# Reading a nanobody interface on an Actinomycetes protein

A tryptophan on one of the target's helices, with an arginine beside it, is the landmark of this site. The rest consists of the neighbouring helical face and a strand near the N-terminus. The target is an unannotated protein from an Actinomycetes bacterium, possibly just one domain of it, and the binder is a 125-residue nanobody. Nothing here is measured: all structures and binding effects are computational predictions.

Target sequence: MDDSLVARVDLKADRKTRTLIVRSAHWEEQRPTDGVERLTAVVRDAAHWRGLENIVVEDWGDASRDLRRALG

Starting nanobody: QVQLVESGGGSVQAGGSLRLSCAASGSTISTYIVGWFRQAPGKEREGVAALNVRYGVAYYADSVKGRFTVSLDNAKNTVYLQMNSLKPEDTALYYCAAVKSFPWDIFDPGEYDYWGQGTQVTVSA

Computed backbone of the complex, before any changes:
């Protein structure tokens, strides 16, 4: 079974506000059942690696609401 | 340390397709973020696509969204760039690159540690 992609994202780090901005997030057509968990892990890892205190999810893409809910 | 070799470049007419391969050796590609970059003569190297291989999350530059797709064959330790609807402005030397730490800008070539030698893509009108 080929490894399937989960999502496409556009991330931007804002050093001034110490915020990781998820500018868009779109699900791939054949995402696995744990797609929200995988996407959330990527976003948290990106913020953690760069010492960003905040994560903001903008409203572009069909994965953005699920991601925002999972981040809490 | 990972070593990267690109292949699959060539000449095509506008509207055509090519698939580039980024074969990794020395390390499993799944622990890296892999970026695809291109450089046309007289221009700066620019990022076009990237894949966080562990999680299956992709990133695309605006200029290629909807036309280029990254994918993974983990058994072959290889990342692919499928390029569809090619335009003459896509003509460039294409590189894959890898890094373990998350970049400040995923499309900044300065953030990547390991590089292939490049494969030429030429798109004629």
């Amino acid at each position: 079974m080929d490894d399937s992609l989960v999502a496409r994202v556009d991330l931007k780090a804002d050093r001034k506000t110490r915020t990781l901005i998820v500018r868009s997030a779109h699900w791939e057509e054949q995402r696995p059942t744990d797609g929200v968990e995988r996407l959330t892990a990527v976003v948290r890892d990106a913020a953690h690696w760069r010492g960003l205190e905040n994560i903001v999810v903008e409203d572009w893409g069909d994965a953005s609401r699920d991601l925002r809910r999972a981040l809490g | 340390q990972v070593q990267l070799v690109e292949s699959g470049g060539g000449s095509v007419q506008a509207g055509g397709s090519l698939r580039l391969s980024c074969a990794a050796s020395g390390s499993t590609i799944s622990t890296y973020i892999v970026g695809w970059f291109r450089q046309a003569p007289g221009k700066e190297r620019e990022g076009v696509a990237a894949l966080n291989v562990r999680y299956g999350v992709a990133y695309y530059a605006d200029s290629v969204k909807g036309r280029f797709t990254v994918s993974l064959d983990n058994a072959k330790n290889t990342v692919y760039l499928q390029m569809n609807s090619l335009k003459p402005e896509d003509t460039a030397l294409y590189y894959c690159a890898a890094v373990k730490s998350f970049p400040w800008d995923i499309f900044d070539p300065g953030e990547y540690d390991y590089w292939g030698q490049g494969t030429q893509v030429t798109v004629s009108a």

Numbering runs sequentially along each chain rather than following an antibody scheme. In the starting model, the binder's CDR2 pairs backbone to backbone with target V6, A7 and V9, while CDR3 lies around target W49 and R50. A script chooses the edits, all in the binder, and each trial builds on the running best and is compared with it.

## Trial 1: K100S

K100, in CDR3, makes no lasting contact with the target. With serine there, the design scores about level with the start, which remains the running best. S100 only grazes target W49, so little seems to be gained or lost.

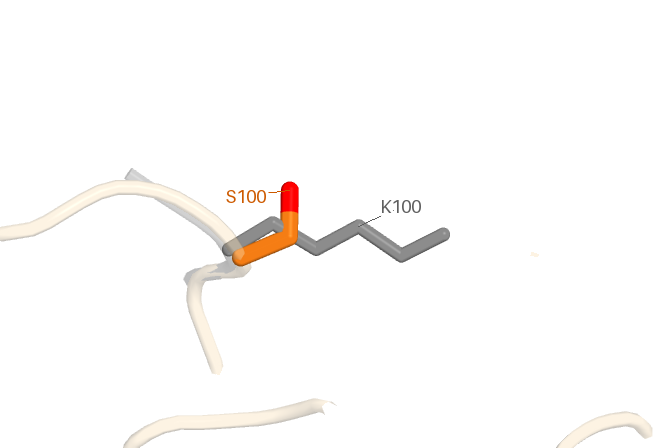
K100S, with no target residue near enough to draw; close-ups show the old side chain in gray, the new in orange and target residues in blue. Dashes in these pictures mark polar contacts in a single prediction; some don't hold up in repeat predictions, and the text doesn't count them.

## Trial 2: L51P, Y55E and P103R

Binder L51 rests on target L5, Y55 covers target A41 and V42 and hydrogen-bonds to D45, and P103 brushes target R50. Together the edits are predicted to destabilize the complex greatly, and are dropped. No reliable binding mode emerges. Proline could distort CDR2, and each new charge lands near a like one, but the effects cannot be separated.

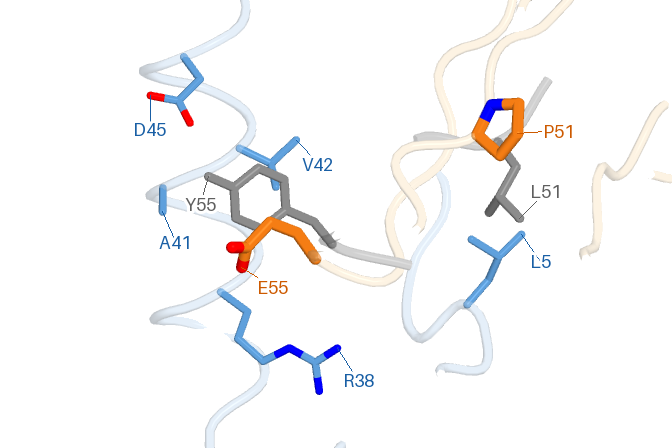
Y55E and L51P, with target L5, R38, A41, V42 and D45.

## Trial 3: G56H

The backbone of binder G56 hydrogen-bonds to that of target V6. The histidine variant scores far below the running best. The model cannot place it with confidence; perhaps this close approach needs glycine's small size or its backbone freedom.

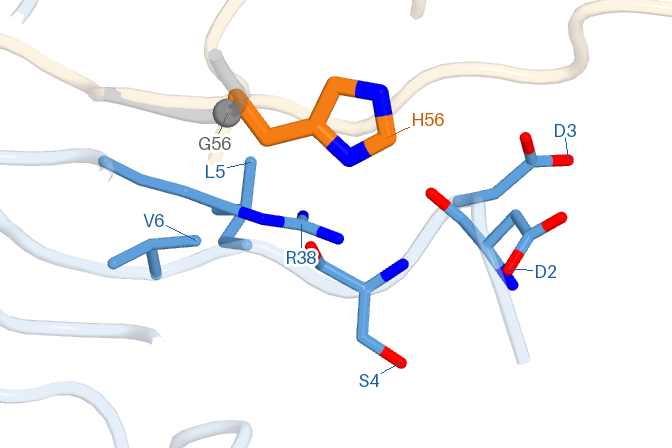
G56H, with target residues D2 through V6 and R38.

## Trial 4: P103Q

Binder P103 makes only glancing contact with target R50. Glutamine is predicted to destabilize the complex and is not kept. The binding mode becomes uncertain, and so small a contact hardly explains that. Proline may instead be holding CDR3 in shape.

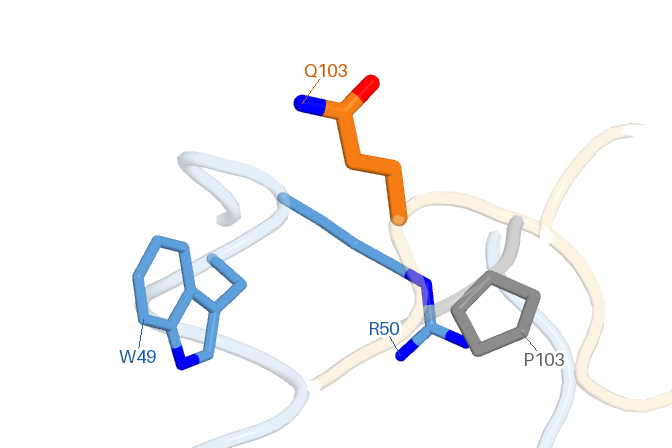
P103Q, with target W49 and R50.

## Trial 5: R54K

R54, in CDR2, has no steady partner on the target. The score is essentially unchanged, and the start stays the running best. Lysine keeps the charge and likewise finds no partner, although binder Y55 picks up a contact with target R38.

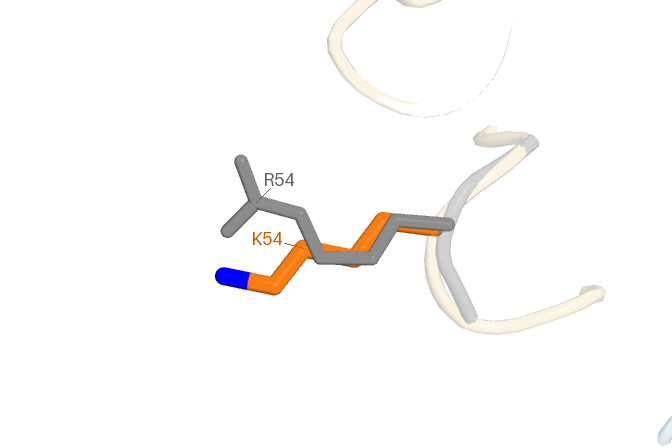
R54K, with no target residue close enough to draw.

## Trial 6: V57F

Binder V57 sits against target V9, L39 and V42, where strand meets helix. Phenylalanine brings a large predicted destabilization and is rejected. No dependable model of the complex results. The ring is probably too bulky for this hydrophobic niche.

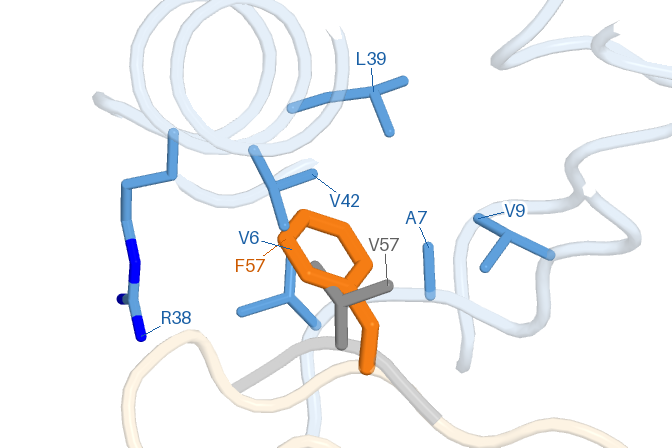
V57F, with target V6, A7, V9, R38, L39 and V42.

## Trial 7: R54K, A58L and K100S

Binder R54 and K100 have no steady contacts, while A58 makes backbone hydrogen bonds with target A7 and V9. The combination scores far above the start and becomes the running best, with all three edits carried forward.

L58 keeps the backbone bonds and adds side-chain packing against target L5, R8 and E28, presumably using the aliphatic stems of the charged pair. K54 still has no partner, and S100 just reaches target W49. Since those two edits were each neutral alone, leucine is the likeliest source of the gain, though it is not tested by itself.

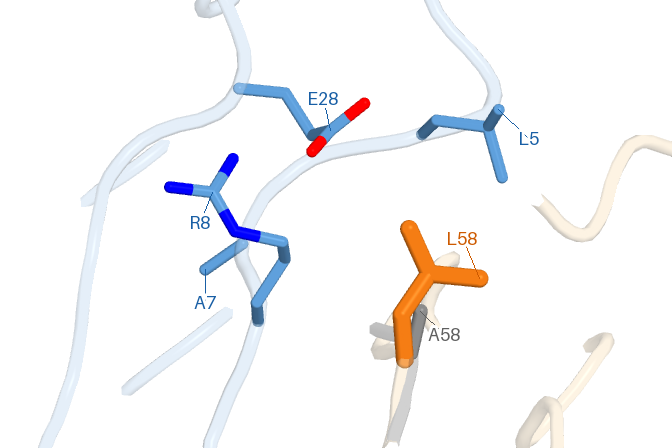
A58L, with target L5, A7, R8 and E28.

## Trial 8: Y59F

Binder Y59 lies on target V9 and L11. Removing its hydroxyl is predicted to stabilize the complex, giving a new running best. F59 touches the same two residues, while binder N52 gains contact with target V42 and binder V57 regains target L39. A purely nonpolar ring may suit this greasy patch because it has no hydroxyl to strip of water.

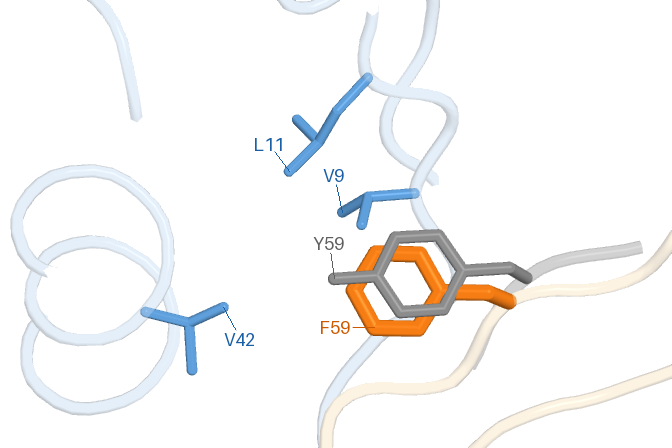
Y59F, with target V9, L11 and V42.

## Trial 9: V57I

This edit adds one carbon to binder V57, which contacts target V9, L39 and V42. The two designs score about the same, so valine stays. I57 holds those contacts and also reaches target V6 and A7. The niche apparently accepts a slightly larger β-branched residue without rewarding it.

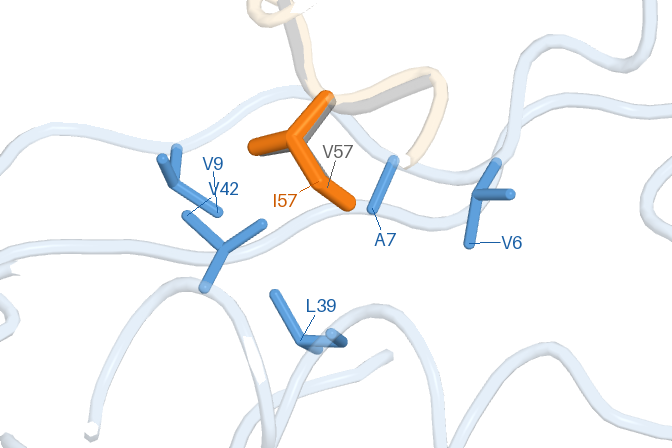
V57I, with target V6, A7, V9, L39 and V42.

## Trial 10: N52Y

Binder N52 leans on target V42. The tyrosine variant scores above the running best and takes its place. Y52 packs against target V42 and D45 and hydrogen-bonds to D45, so its ring and hydroxyl seem well matched to a surface that is part hydrophobic, part acidic. That evidently outweighs some costs: binder F102 and W104 lose contact with target V42 and L52 respectively, and binder D62 comes near the like charge of target D10.

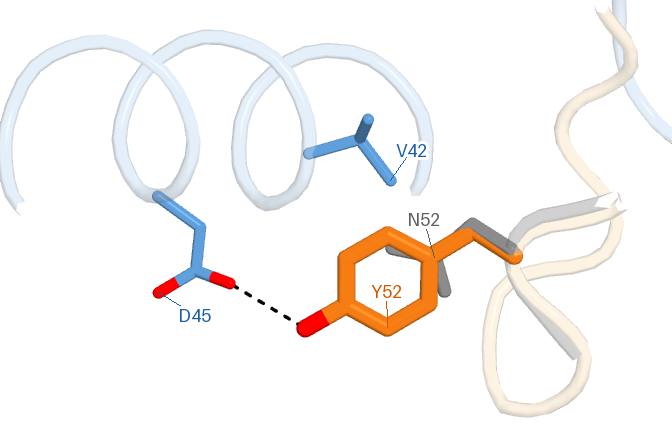
N52Y, with target V42 and D45.

## Trial 11: L58V

Binder L58 packs against target L5, R8 and E28 above its backbone bonds. Shortening it to valine is predicted to destabilize the complex, and leucine is retained. V58 preserves the backbone bonds and the R8 contact but misses L5 and E28, although binder L51 now meets target L5. Leucine's reach appears to matter, which supports the reading of trial 7.

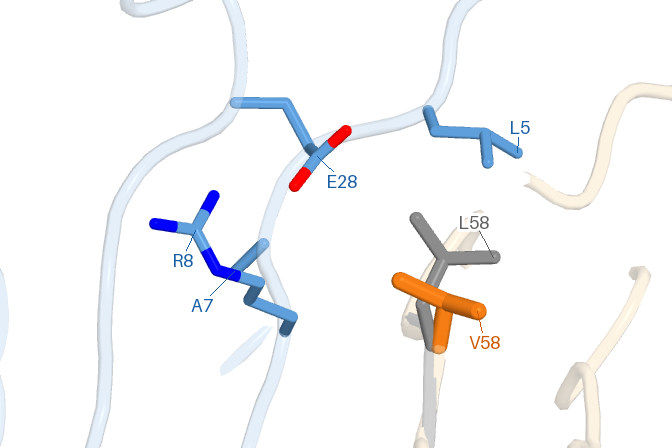
L58V, with target L5, A7, R8 and E28.

## Trial 12: V57M

Binder V57, against target V9, L39 and V42, now becomes a long, flexible residue. The design falls far below the running best. M57 actually touches more of the target, adding V6, A7 and R38. However, binder Y52 stops packing on target D45, and binder N74 loses a hydrogen bond to the backbone of target D2. Like phenylalanine, methionine may overfill the niche, here nudging the rest of the interface out of position.

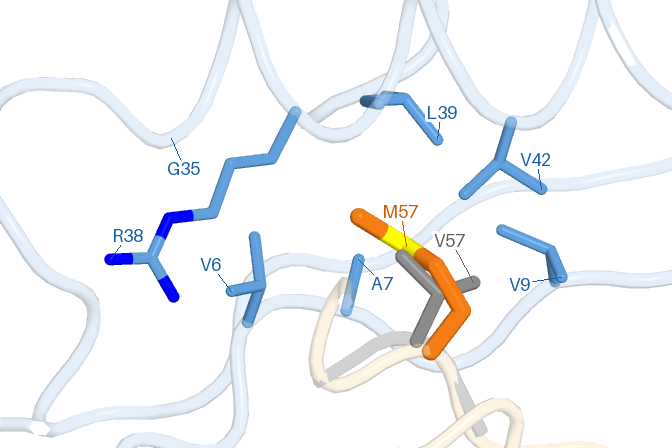
V57M, with target V6, A7, V9, G35, R38, L39 and V42.

## Trial 13: P103T

In the running best, the backbone of binder P103 accepts a hydrogen bond from target R50. Threonine is predicted to destabilize the complex severely and is discarded. T103 loses that bond and only skims target W49 and R50. The packing of binder Y52 on target D45 and the bond from binder N74 to target D2 also go. As with glutamine, the loss of proline's rigidity is a plausible cause.

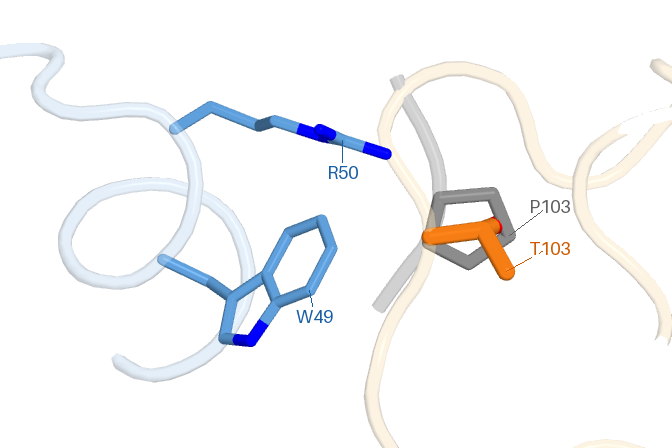
P103T, with target W49 and R50.

## Trial 14: I106D

I106, in CDR3, lightly touches target R50. With aspartate, the design scores well below the running best, a large drop that leaves isoleucine in place. D106 does form a salt bridge with R50, but the surroundings rearrange. Binder Y52 abandons target D45 to bond with R50, while binder Y55 loses target R38 and bonds to D45. The ion pair may not repay that reshuffle and the loss of a hydrophobic side chain.

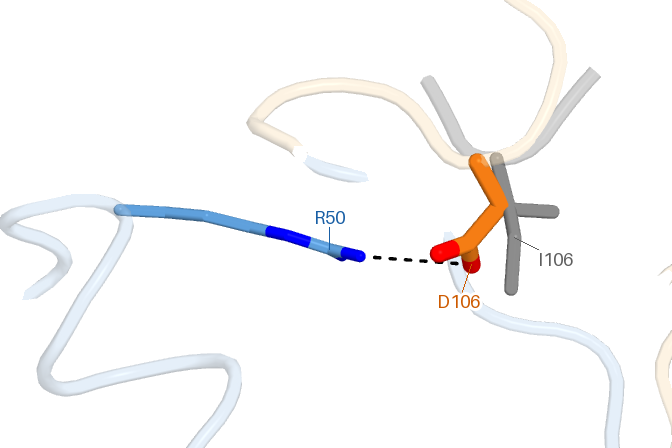
I106D, with target R50.

## Trial 15: V57L, S101Y and F102I

Binder V57 occupies its niche by target V9, L39 and V42, S101 touches target W49, and F102 spans target L11, A46, W49 and R50. A large destabilization is predicted for the trio, and none is kept. With no trustworthy binding mode and both loops altered at once, no single edit can be blamed.

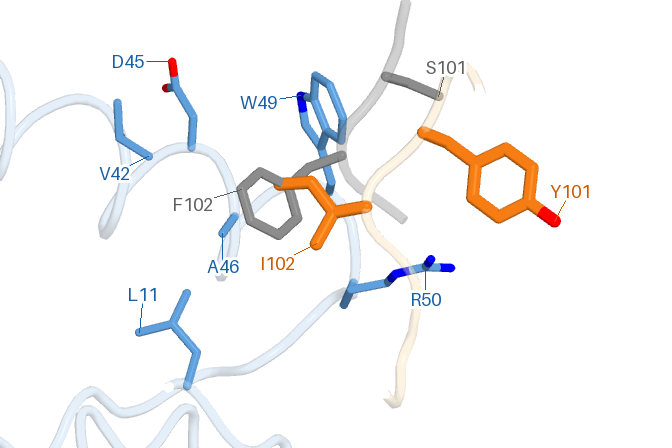
F102I and S101Y, with target L11, V42, D45, A46, W49 and R50.

## Trial 16: K54G, S101D and F102R

Binder K54 grazes target M1, S101 touches target W49, and F102 covers target L11, A46, W49 and R50. This design scores below the running best and is set aside. G54 brushes target R38, and D101 has no steady contact. R102 packs on target W49 and D45 and forms a salt bridge with D45, but gives up L11, A46 and R50; binder Y52 also loses its packing on D45. Trading hydrophobic cover for charge may be the cost, though the edits are not separated.

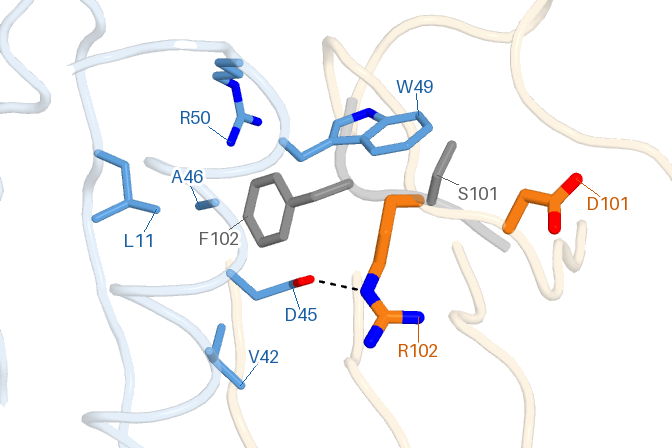
F102R and S101D, with target L11, V42, D45, A46, W49 and R50.

## Trial 17: G56V, L58F and F59Y

All three positions line the target strand: binder G56 bonds to target V6, L58 packs on target L5, R8 and E28, and F59 covers target V9 and L11. The edits are predicted to destabilize the complex sharply, so the running best stands. The model finds no convincing placement. Losing G56 and having tyrosine at 59 were each unfavorable earlier, but their shares here, and that of L58F, are unknown.

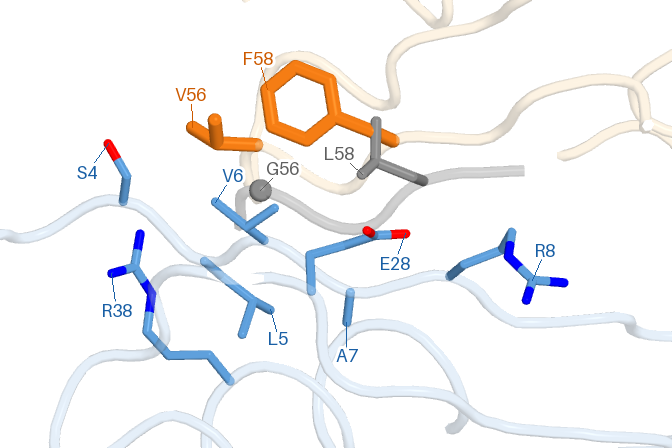
L58F and G56V, with target residues S4 through R8, E28 and R38.

## The final design

The best design overall comes from trial 10 and carries N52Y, R54K, A58L, Y59F and K100S. It scores far above the start, and its interface is predicted with confidence.

Final nanobody: QVQLVESGGGSVQAGGSLRLSCAASGSTISTYIVGWFRQAPGKEREGVAALYVKYGVLFYADSVKGRFTVSLDNAKNTVYLQMNSLKPEDTALYYCAAVSSFPWDIFDPGEYDYWGQGTQVTVSA

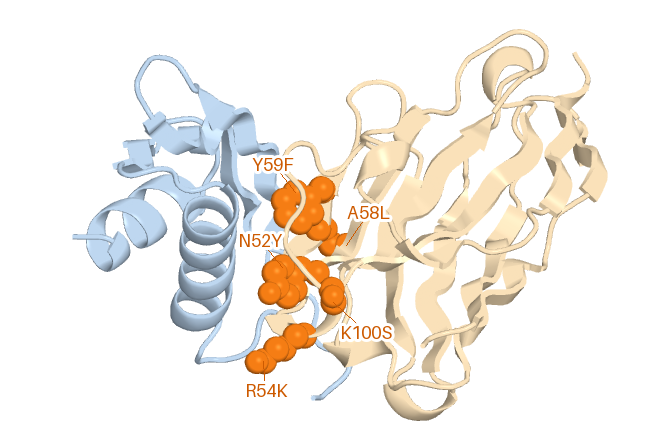
The final complex, with the target in pale blue, the binder in pale orange and side chains that differ from the start as orange spheres.

## What this target wants from a binder

The predictions favor a CDR2 that pairs with the target strand and adds well-fitted hydrophobic side chains. That means glycine at binder position 56, valine or isoleucine at 57, leucine at 58 to reach target L5, R8 and E28, and phenylalanine at 59 over target V9 and L11. On the helix, tyrosine is favored at binder position 52, where it meets target V42 and D45, with binder Y55 packing alongside.

In CDR3, the favored design keeps proline at 103 and isoleucine at 106. Binder F102 and W104 flank the proline and pack on target R50, with F102 also covering target W49, though neither is tested alone. Binder positions 54 and 100 tolerate the single substitutions tried.

The predictions argue against replacing binder G56 or P103, putting a long or aromatic side chain at 57, or shortening 58. They also caution against trading hydrophobic residues for charged ones: both designs that gain a salt bridge this way score lower. Here a snug fit appears to count for more than extra contacts.